The target was colicin type 7 (Cja).

Target sequence: MATVQAWAPPLFWGPWVDLMGHTGSSNVYTVSFETESETPSSFDVEIEFATETHTQNIYTQGPGNYQIMGSGAGTDRIRFKSHSIGQVIKVEF

Starting antibody Fv, with its heavy (HC) and light (LC) chains each numbered sequentially: VH: QVQLVESGGGVVRPGRSLRLSCAASGFTIIDYIMNWVRQAPGKGLEWVAYITDWSGSTYYRDSVKGRFTISRDDSKNTLYLQMNSLRTEDTAVYYCARHEVYDEGEDGEDVDGDVWGLGTTVTVSS VL: DIVMTQSPLSLSVTPGEPASISCRSSQSLTDGMGYNLLDWYLQKPGHSPQLLIYLGSYRASGVPDRFSGSGSGTEYTLKISRVEAEDVGVYYCMQVVQPPWTFGQGTKLEIK

Predicted starting complex, target first:
């Protein structure tokens, strides 16, 4: 289980963060999103798979557990867009 | 030819309702943050509400919360503003606007520009 | 609410001369990545607003090089290096840090 932090700017896509250390051999894995704010904003998520042929978007209301169709090779990467305030997203995968 | 066309403005008495429509062409509204911005006669610009792309999260200025509802119908490519319990201070030209798009993590190269309608006039008077 | 204060509120400029408009915010508009979450708009007489500058300093598509934005934190400046007749109108700054999004009062630019 690995953890990274990502920045979710208000209304704009933030920088890509690598999901290094994905340990499963499965195409499907779970990511968990947490925020530290007492009044967090909802946010959107985009995952770019190591292949350039597809992405996965999660239009969410907030923290939770989500299933990801992982790439069979390479490191997937993730970015966030907050719906109101900028915030740090803690990602467990 | 991207375009936004507002309609539904008019003259009404305080306490009444109006529904503004904004028809979009040349782009798909679900892909953008969409705004209502108003301008009272002889005054500056005032943001009213926005709805986020895809997820549809909504935000309002305090003076309209509980009275106004922003929404969209993706099948009609149309944005709406339902205005209830109208007050004289709501008198303004109402603009529909597409917010510009850019990526913070890059140098801003993939920017779709803003788009504004011509506005529709709402007058609330006794 | 974040209060945006523009100065001057009115500006009369001879064509070909520079112009400078200030915008001050009641709190920092700089985010955790160092981006300045401030837009500049121009509303020409009888027209809808149009974006000029986003993220404090980036020109929107089609905006001439004579327009530039600068600043950080709570203080921002829009400059026009050589004013032309088509630049007449009201200039607004707007913060996009958090709702409610708020505009400055506007700066009316006239040719004279």
């Amino acid at each position: 289980m690995a953890t990274v932090q990502a920045w979710a700017p208000p209304l704009f896509w933030g920088p890509w963060v690598d999901l290094m250390g994905h340990t499963g051999s499965s195409n499907v894995y779970t990511v968990s999103f947490e925020t530290e704010s007492e009044t967090p904003s909802s946010f959107d998520v985009e995952i770019e798979f190591a292949t350039e042929t597809h992405t996965q978007n999660i239009y969410t209301q907030g923290p939770g557990n989500y299933q990801i169709m992982g790439s069979g090779a390479g490191t997937d990467r993730i970015r966030f867009k907050s719906h109101s305030i900028g915030q740090v997203i803690k990602v467990e995968f | 030819q991207v375009q936004l066309v507002e309609s539904g403005g008019g003259v009404v008495r305080p306490g009444r309702s109006l529904r503004l429509s904004c028809a979009a062409s040349g782009f798909t509204i679900i892909d953008y943050i969409m705004n209502w911005v108003r301008q009272a006669p002889g005054k500056g610009l005032e943001w009213v509400a926005y709805i986020t792309d895809w997820s549809g999260s909504t935000y309002y200025r305090d003076s309209v919360k509980g009275r106004f509802t922003i929404s969209r119908d993706d099948s009609k490519n149309t944005l709406y503003l339902q205005m209830n319990s109208l007050r004289t201070e709501d008198t303004a030209v109402y603009y529909c606007a597409r917010h510009e798009v850019y990526d913070e993590g890059e140098d801003g190269e993939d920017v779709d520009g803003d788009v504004w309608g011509l506005g529709t006039t709402v007058t609330v008077s006794s | 609410d974040i209060v945006m204060t523009q100065s001057p509120l009115s500006l009369s400029v001879t064509p070909g001369e520079p112009a400078s408009i200030s915008c001050r915010s009641s709190q920092s508009l700089t985010d955790g990545m160092g981006y300045n979450l401030l837009d500049w708009y121009l509303q020409k007489p009888g027209h809808s607003p149009q974006l000029l500058i986003y993220l404090g300093s980036y020109r929107a598509s089609g905006v001439p090089d004579r327009f530039s934005g600068s600043g950080s934190g709570t203080e921002y400046t829009l400059k026009i290096s050589r004013v032309e007749a088509e630049d007449v109108g009201v200039y607004y700054c707007m913060q996009v840090v958090q709702p409610p999004w708020t505009f400055g009062q506007g700066t009316k630019l006239e040719i004279k």

All structures and effects on binding described here came from computation, not from experiment.

The first variant combined HC S55L with LC V97L and was predicted to bind worse than the starting design. HC S55 had hydrogen-bonded to target H83, which a leucine side chain cannot do, while LC V97 had only grazed target P10, S84 and I85. The variant could not be placed reliably on the target, and neither mutation could be singled out.

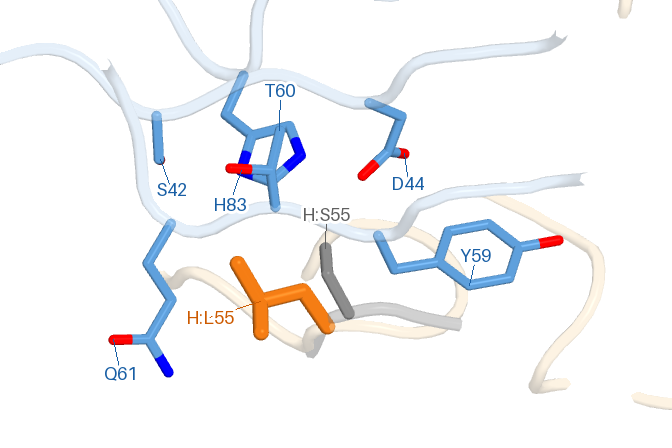
HC S55L near target D44, Y59 and H83, with the old side chain in gray, the new one in orange and target residues in blue. Dashes in these pictures mark polar contacts in a single prediction; the text counts only contacts that most of the models share.

HC D53L, made alone, was predicted to diminish binding. The aspartate had formed a salt bridge with target K81 while lying close to the like-charged target D44. No dependable model of the mutant complex emerged, but the result suggested that the attraction to K81 was worth more than relief from the repulsion.

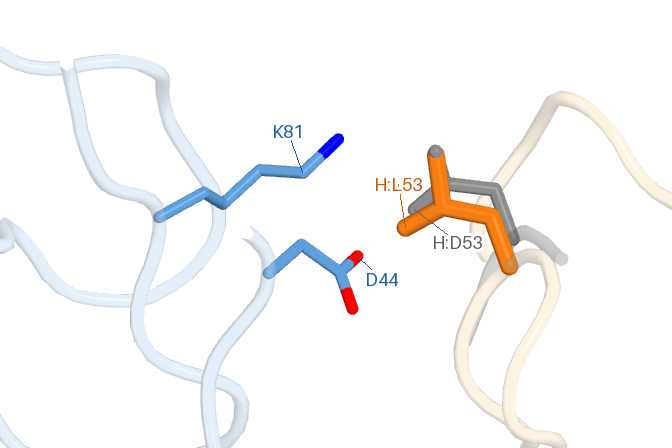
HC D53L beside target D44 and K81, with the variant superimposed on the earlier design's pose.

Pairing HC G105F with LC V97I left predicted binding essentially unchanged, and the starting design remained the current lead. In CDR-H3, the glycine had brushed target W13 and G14, whereas the phenylalanine rested against target P15. LC I97 stayed as marginal to the interface as the valine had been. The added ring thus found a contact without any evident net benefit to the pair.

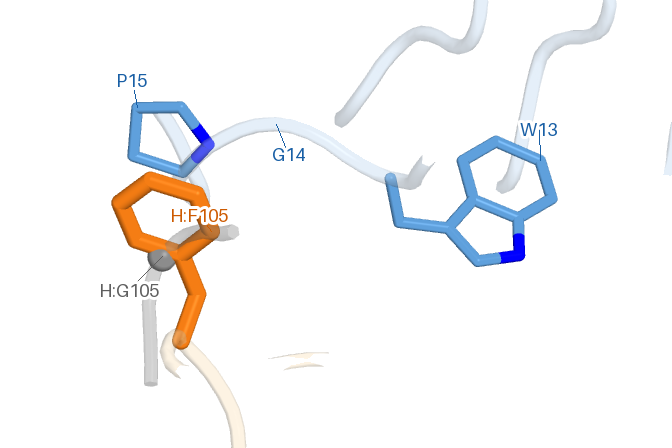
HC G105F with target W13, G14 and P15.

The variant carrying HC G108L, also in CDR-H3, was predicted to bind far better and became the current lead. The glycine had made no consistent contact, but the leucine lay against target F12, plausibly shielding part of that aromatic ring from water. Other contacts shifted as well. HC S55 gained a hydrogen bond to target D44, HC V101 met target K81, and HC Y102 formed a backbone hydrogen bond with target L11, while HC I33 lost contact with target L11 and LC D31 with target W7. The gain may therefore have reflected a resettled interface as well as the new hydrophobic contact.

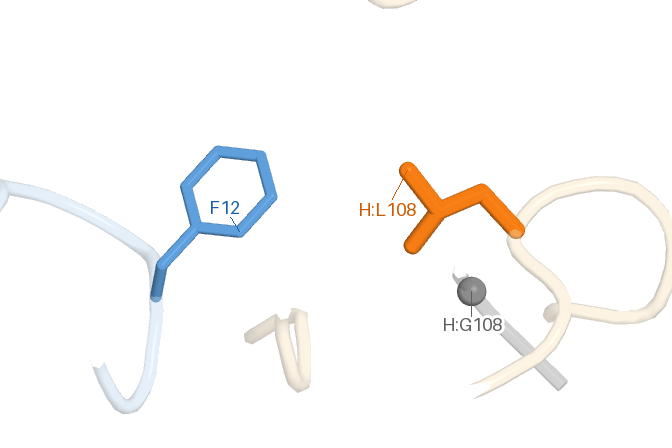
HC G108L next to target F12.

On this background, HC Y102I was predicted to diminish binding sharply. The tyrosine had packed against target L11 and F12 and made backbone hydrogen bonds with target L11 and W13. Isoleucine kept the F12 contact and the W13 bond but neither interaction with L11. HC L108 also parted from F12, although HC I33 returned to L11. The smaller, β-branched side chain probably supported this arrangement of the loop less well.

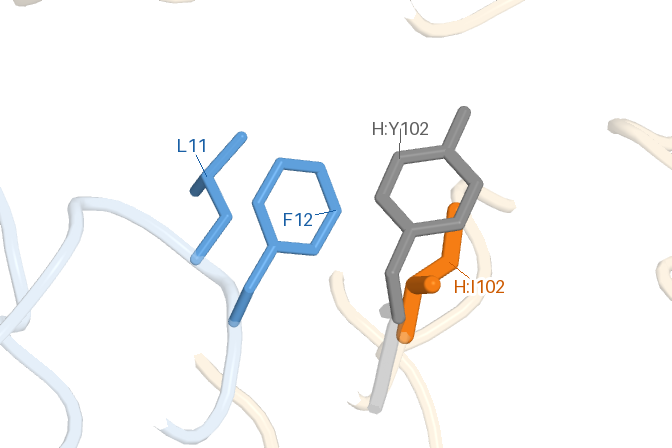
HC Y102I with target L11 and F12.

Two CDR-H2 mutations, HC Y50V and HC S57T, together gave a variant predicted to bind much worse. Both original residues had engaged target H83: Y50 hydrogen-bonded to its backbone, and S57 both bonded to it and lay against it. Valine lacks the reach and hydroxyl of tyrosine, and threonine adds a methyl group, but the modelled complex was too uncertain to show which difference mattered.

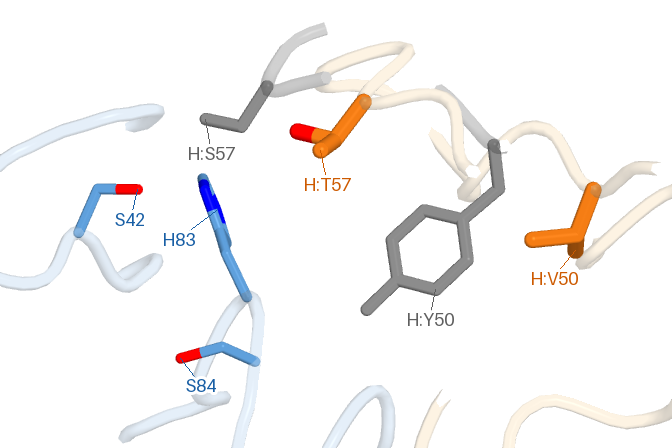
HC S57T and HC Y50V around target S42, H83 and S84.

HC D53T with LC G32Y was predicted to diminish binding greatly. Threonine replaced the salt bridge with hydrogen bonds to target D44 and K81, the tyrosine packed against target W7 where glycine had hardly reached, and HC S57 gained a hydrogen bond to target S42. These apparently favorable contacts did not explain the result. Loss of the charge pair with K81 would fit both this variant and HC D53L, though a cost from the tyrosine could not be excluded.

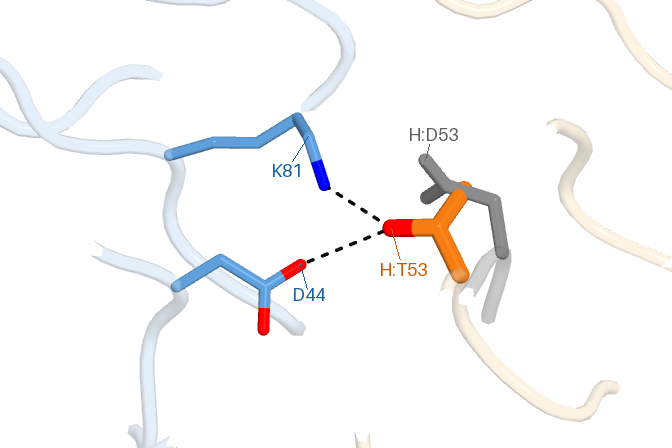
HC D53T beside target D44 and K81.

A variant bearing HC S57I and HC Y59G was predicted to bind far worse than the current lead. It removed the serine hydroxyl that had bonded to target H83, along with the ring that had covered target H83 and S84. Either loss could have loosened the hold on this target loop, but no trustworthy placement was obtained.

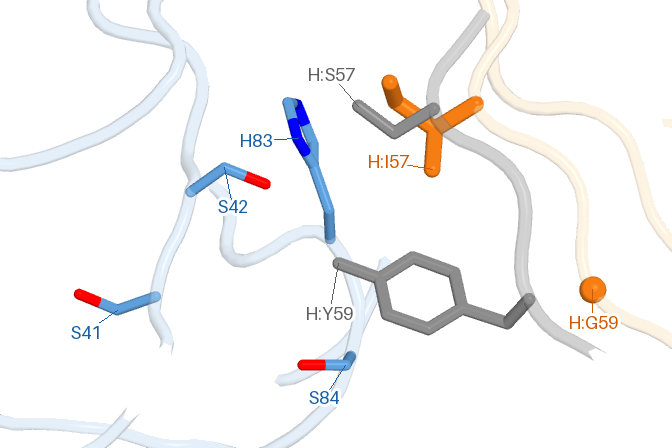
HC S57I and HC Y59G near target S41, S42, H83 and S84.

Introducing HC T52Q alongside LC Q98Y was predicted to diminish binding severely. HC T52 had sat against target H83, and LC Q98 against target I85. Both replacements were larger, so crowding was a possible cause, although the new contacts could not be modelled with confidence.

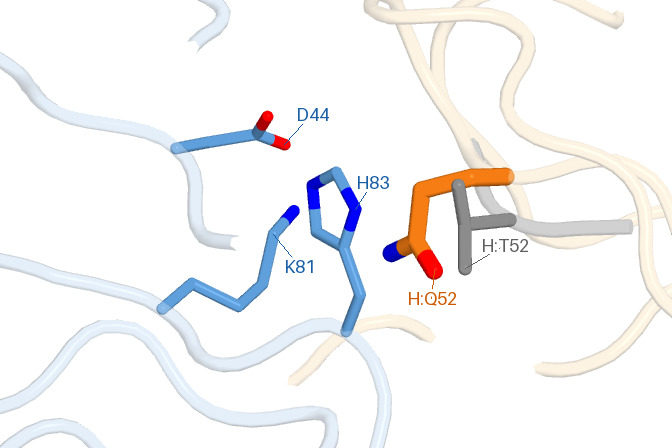
HC T52Q with target D44, K81 and H83.

With HC Y59E and HC H99M, the antibody was predicted to bind much worse. The first mutation exchanged the ring lying on target H83 and S84 for a carboxylate, which is costly to bury. The second put a flexible methionine where histidine had met target L11. The binding geometry was left uncertain, and their effects could not be separated.

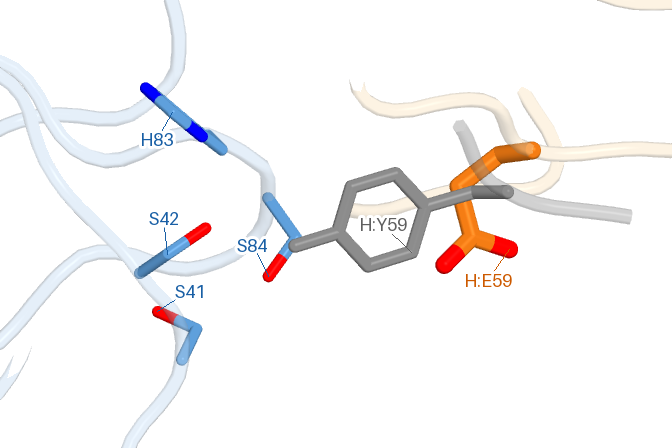
HC Y59E near target S41, S42, H83 and S84.

The combination of HC D103W and LC D31M was predicted to diminish binding steeply. HC D103 had formed a salt bridge with target R79, whereas LC D31 had only skimmed target P9 and F12. The lost charge pair seemed the likelier cause, but this remained an inference, with no reliable structure to support it.

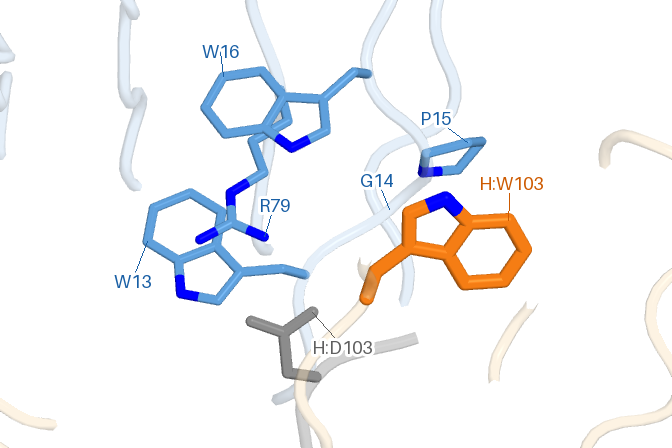
HC D103W among target W13, P15, W16 and R79.

HC S55L, now made alone in the current lead, gave a variant predicted to bind far worse. The serine had hydrogen-bonded to target D44 and H83 and touched target Y59, while leucine merely leaned on H83. This polar patch appeared to need a small hydrogen-bonding group more than additional hydrophobic surface.

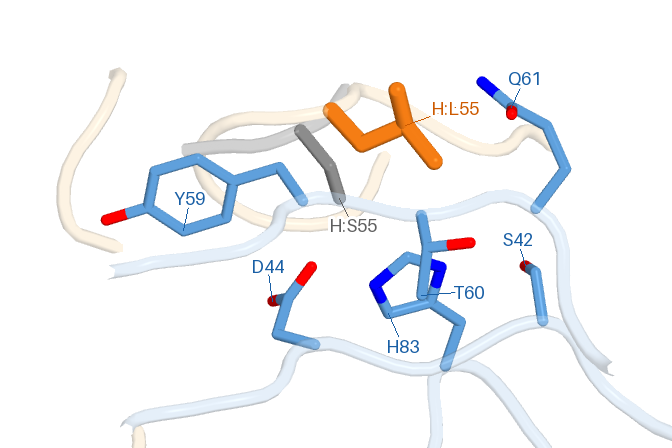
HC S55L with target S42, D44, Y59 and H83.

Trimming a methyl group through HC T52S was predicted to diminish binding greatly. Serine still contacted target H83, as threonine had, and HC S57 gained a hydrogen bond to target S42, so the contacts offered no explanation. The methyl may have helped to hold CDR-H2 in shape.

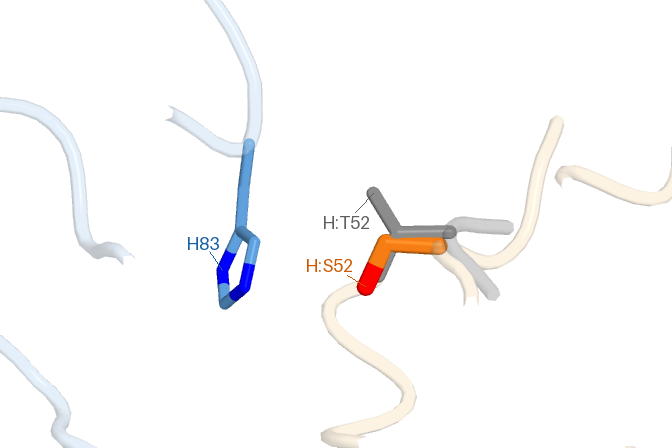
HC T52S next to target H83.

At the same position, the HC T52K variant was predicted to bind far worse. No credible complex showed what became of the contact with target H83. A long cationic side chain might have been unwelcome near target K81, but the results with serine and, less directly, glutamine pointed to a broader preference for the size and branching of threonine.

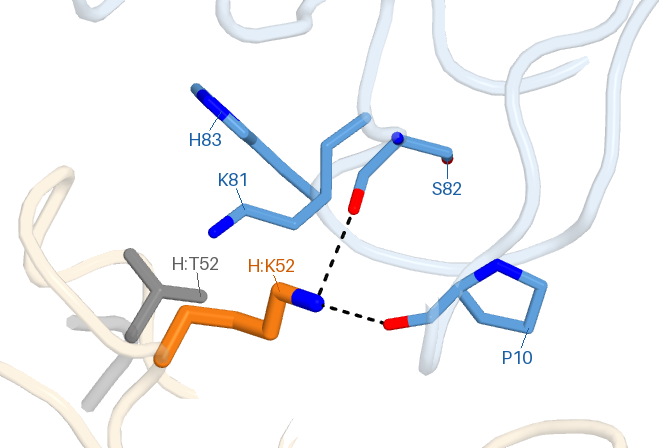
HC T52K near target P10, K81, S82 and H83.

LC M33W together with LC Q98Y was predicted to diminish binding strongly. The methionine had fitted among target W7, P9, F12 and P15, and tryptophan kept most of these neighbors but traded P9 for G14. LC Y98 met target I85, as the glutamine had. Such modest changes did not readily explain so large an effect. A rigid indole may have fitted less well than methionine, but LC Q98Y, present in an earlier unfavorable pair, could equally have been responsible.

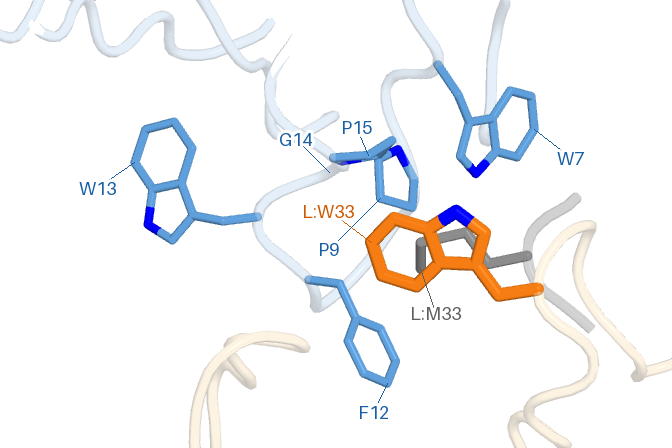
LC M33W among target W7, P9, F12, G14 and P15.

Two CDR-L1 mutations, LC G32A and LC L37F, were predicted to boost binding, and both joined HC G108L in the current lead. Alanine settled against target W7, which glycine had scarcely touched, and neighboring LC D31 gained both packing and a hydrogen bond with that tryptophan. Phenylalanine extended the leucine's contact with target P10 to L11 and F12. Fuller coverage of this nonpolar stretch was a plausible reason, though the share of each mutation was unknown.

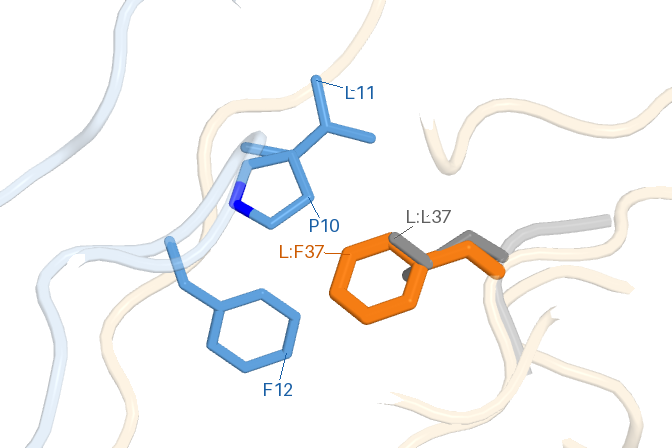
LC L37F with target P10, L11 and F12.

The variant adding LC A32P and LC V96I was predicted to bind better and became the current lead. Proline kept the contact with target W7 and may have stiffened CDR-L1. LC V96 had packed against target L11, whereas isoleucine only grazed target P10. Elsewhere, HC Y50 gained contact with target L11, HC D103 with target W13 and HC E104 with target F12, while HC Y102 and LC F37 lost their interactions with L11. With contacts so redistributed, neither mutation could be credited alone.

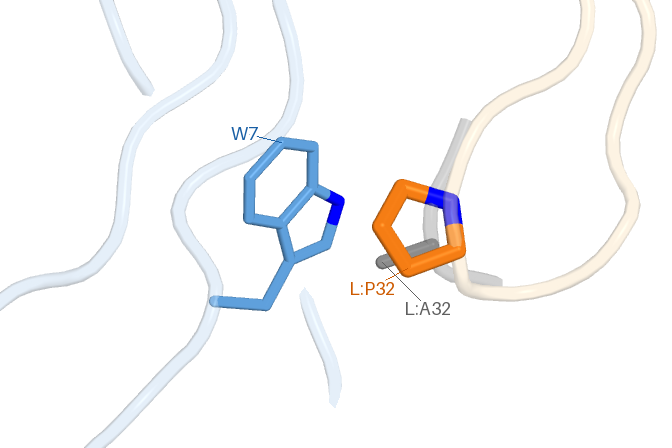
LC A32P next to target W7.

The highest-ranked design of the series thus carried HC G108L and LC G32P, L37F and V96I. Its interface was modelled with confidence, and it was predicted to bind far better than the starting design.

Final sequence: VH: QVQLVESGGGVVRPGRSLRLSCAASGFTIIDYIMNWVRQAPGKGLEWVAYITDWSGSTYYRDSVKGRFTISRDDSKNTLYLQMNSLRTEDTAVYYCARHEVYDEGEDLEDVDGDVWGLGTTVTVSS VL: DIVMTQSPLSLSVTPGEPASISCRSSQSLTDPMGYNFLDWYLQKPGHSPQLLIYLGSYRASGVPDRFSGSGSGTEYTLKISRVEAEDVGVYYCMQIVQPPWTFGQGTKLEIK

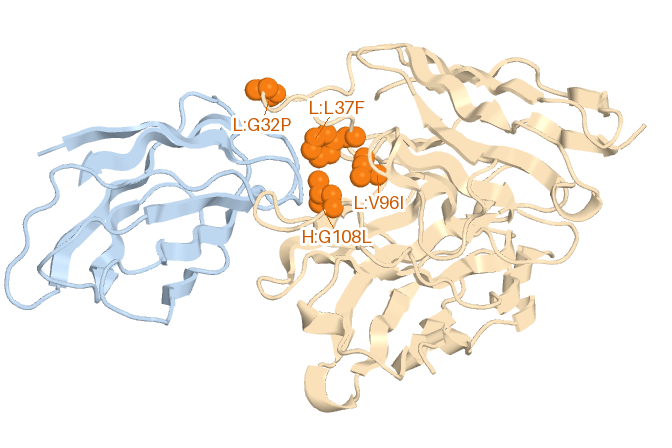
The whole final complex, with the target in pale blue, the binder in pale orange and side chains that differ from the start as orange spheres.

Taken together, the predictions favored hydrophobic coverage of the target segment from W7 to P15. Leucine at HC 108 gave the clearest gain, although its contact with target F12 was not evident in the final model, and tyrosine was strongly preferred to isoleucine at HC 102. On the light chain, the favored designs had compact alanine or proline at 32 against target W7, methionine at 33, phenylalanine at 37 and isoleucine at 96, all on the evidence of paired mutations.

Around target D44, R79, K81 and H83, the predictions instead favored closely fitted polar chemistry: aspartates at HC 53 and 103 for the salt bridges, threonine at HC 52, small hydroxyl side chains at HC 55 and 57, and tyrosines at HC 50 and 59. Single mutations supported these preferences at HC 52, 53 and 55, while the rest were inferred from pairs. The changes to avoid were neutralizing those aspartates, replacing the serines with bulky hydrophobic residues, removing the tyrosine rings, and making HC 52 either larger or smaller.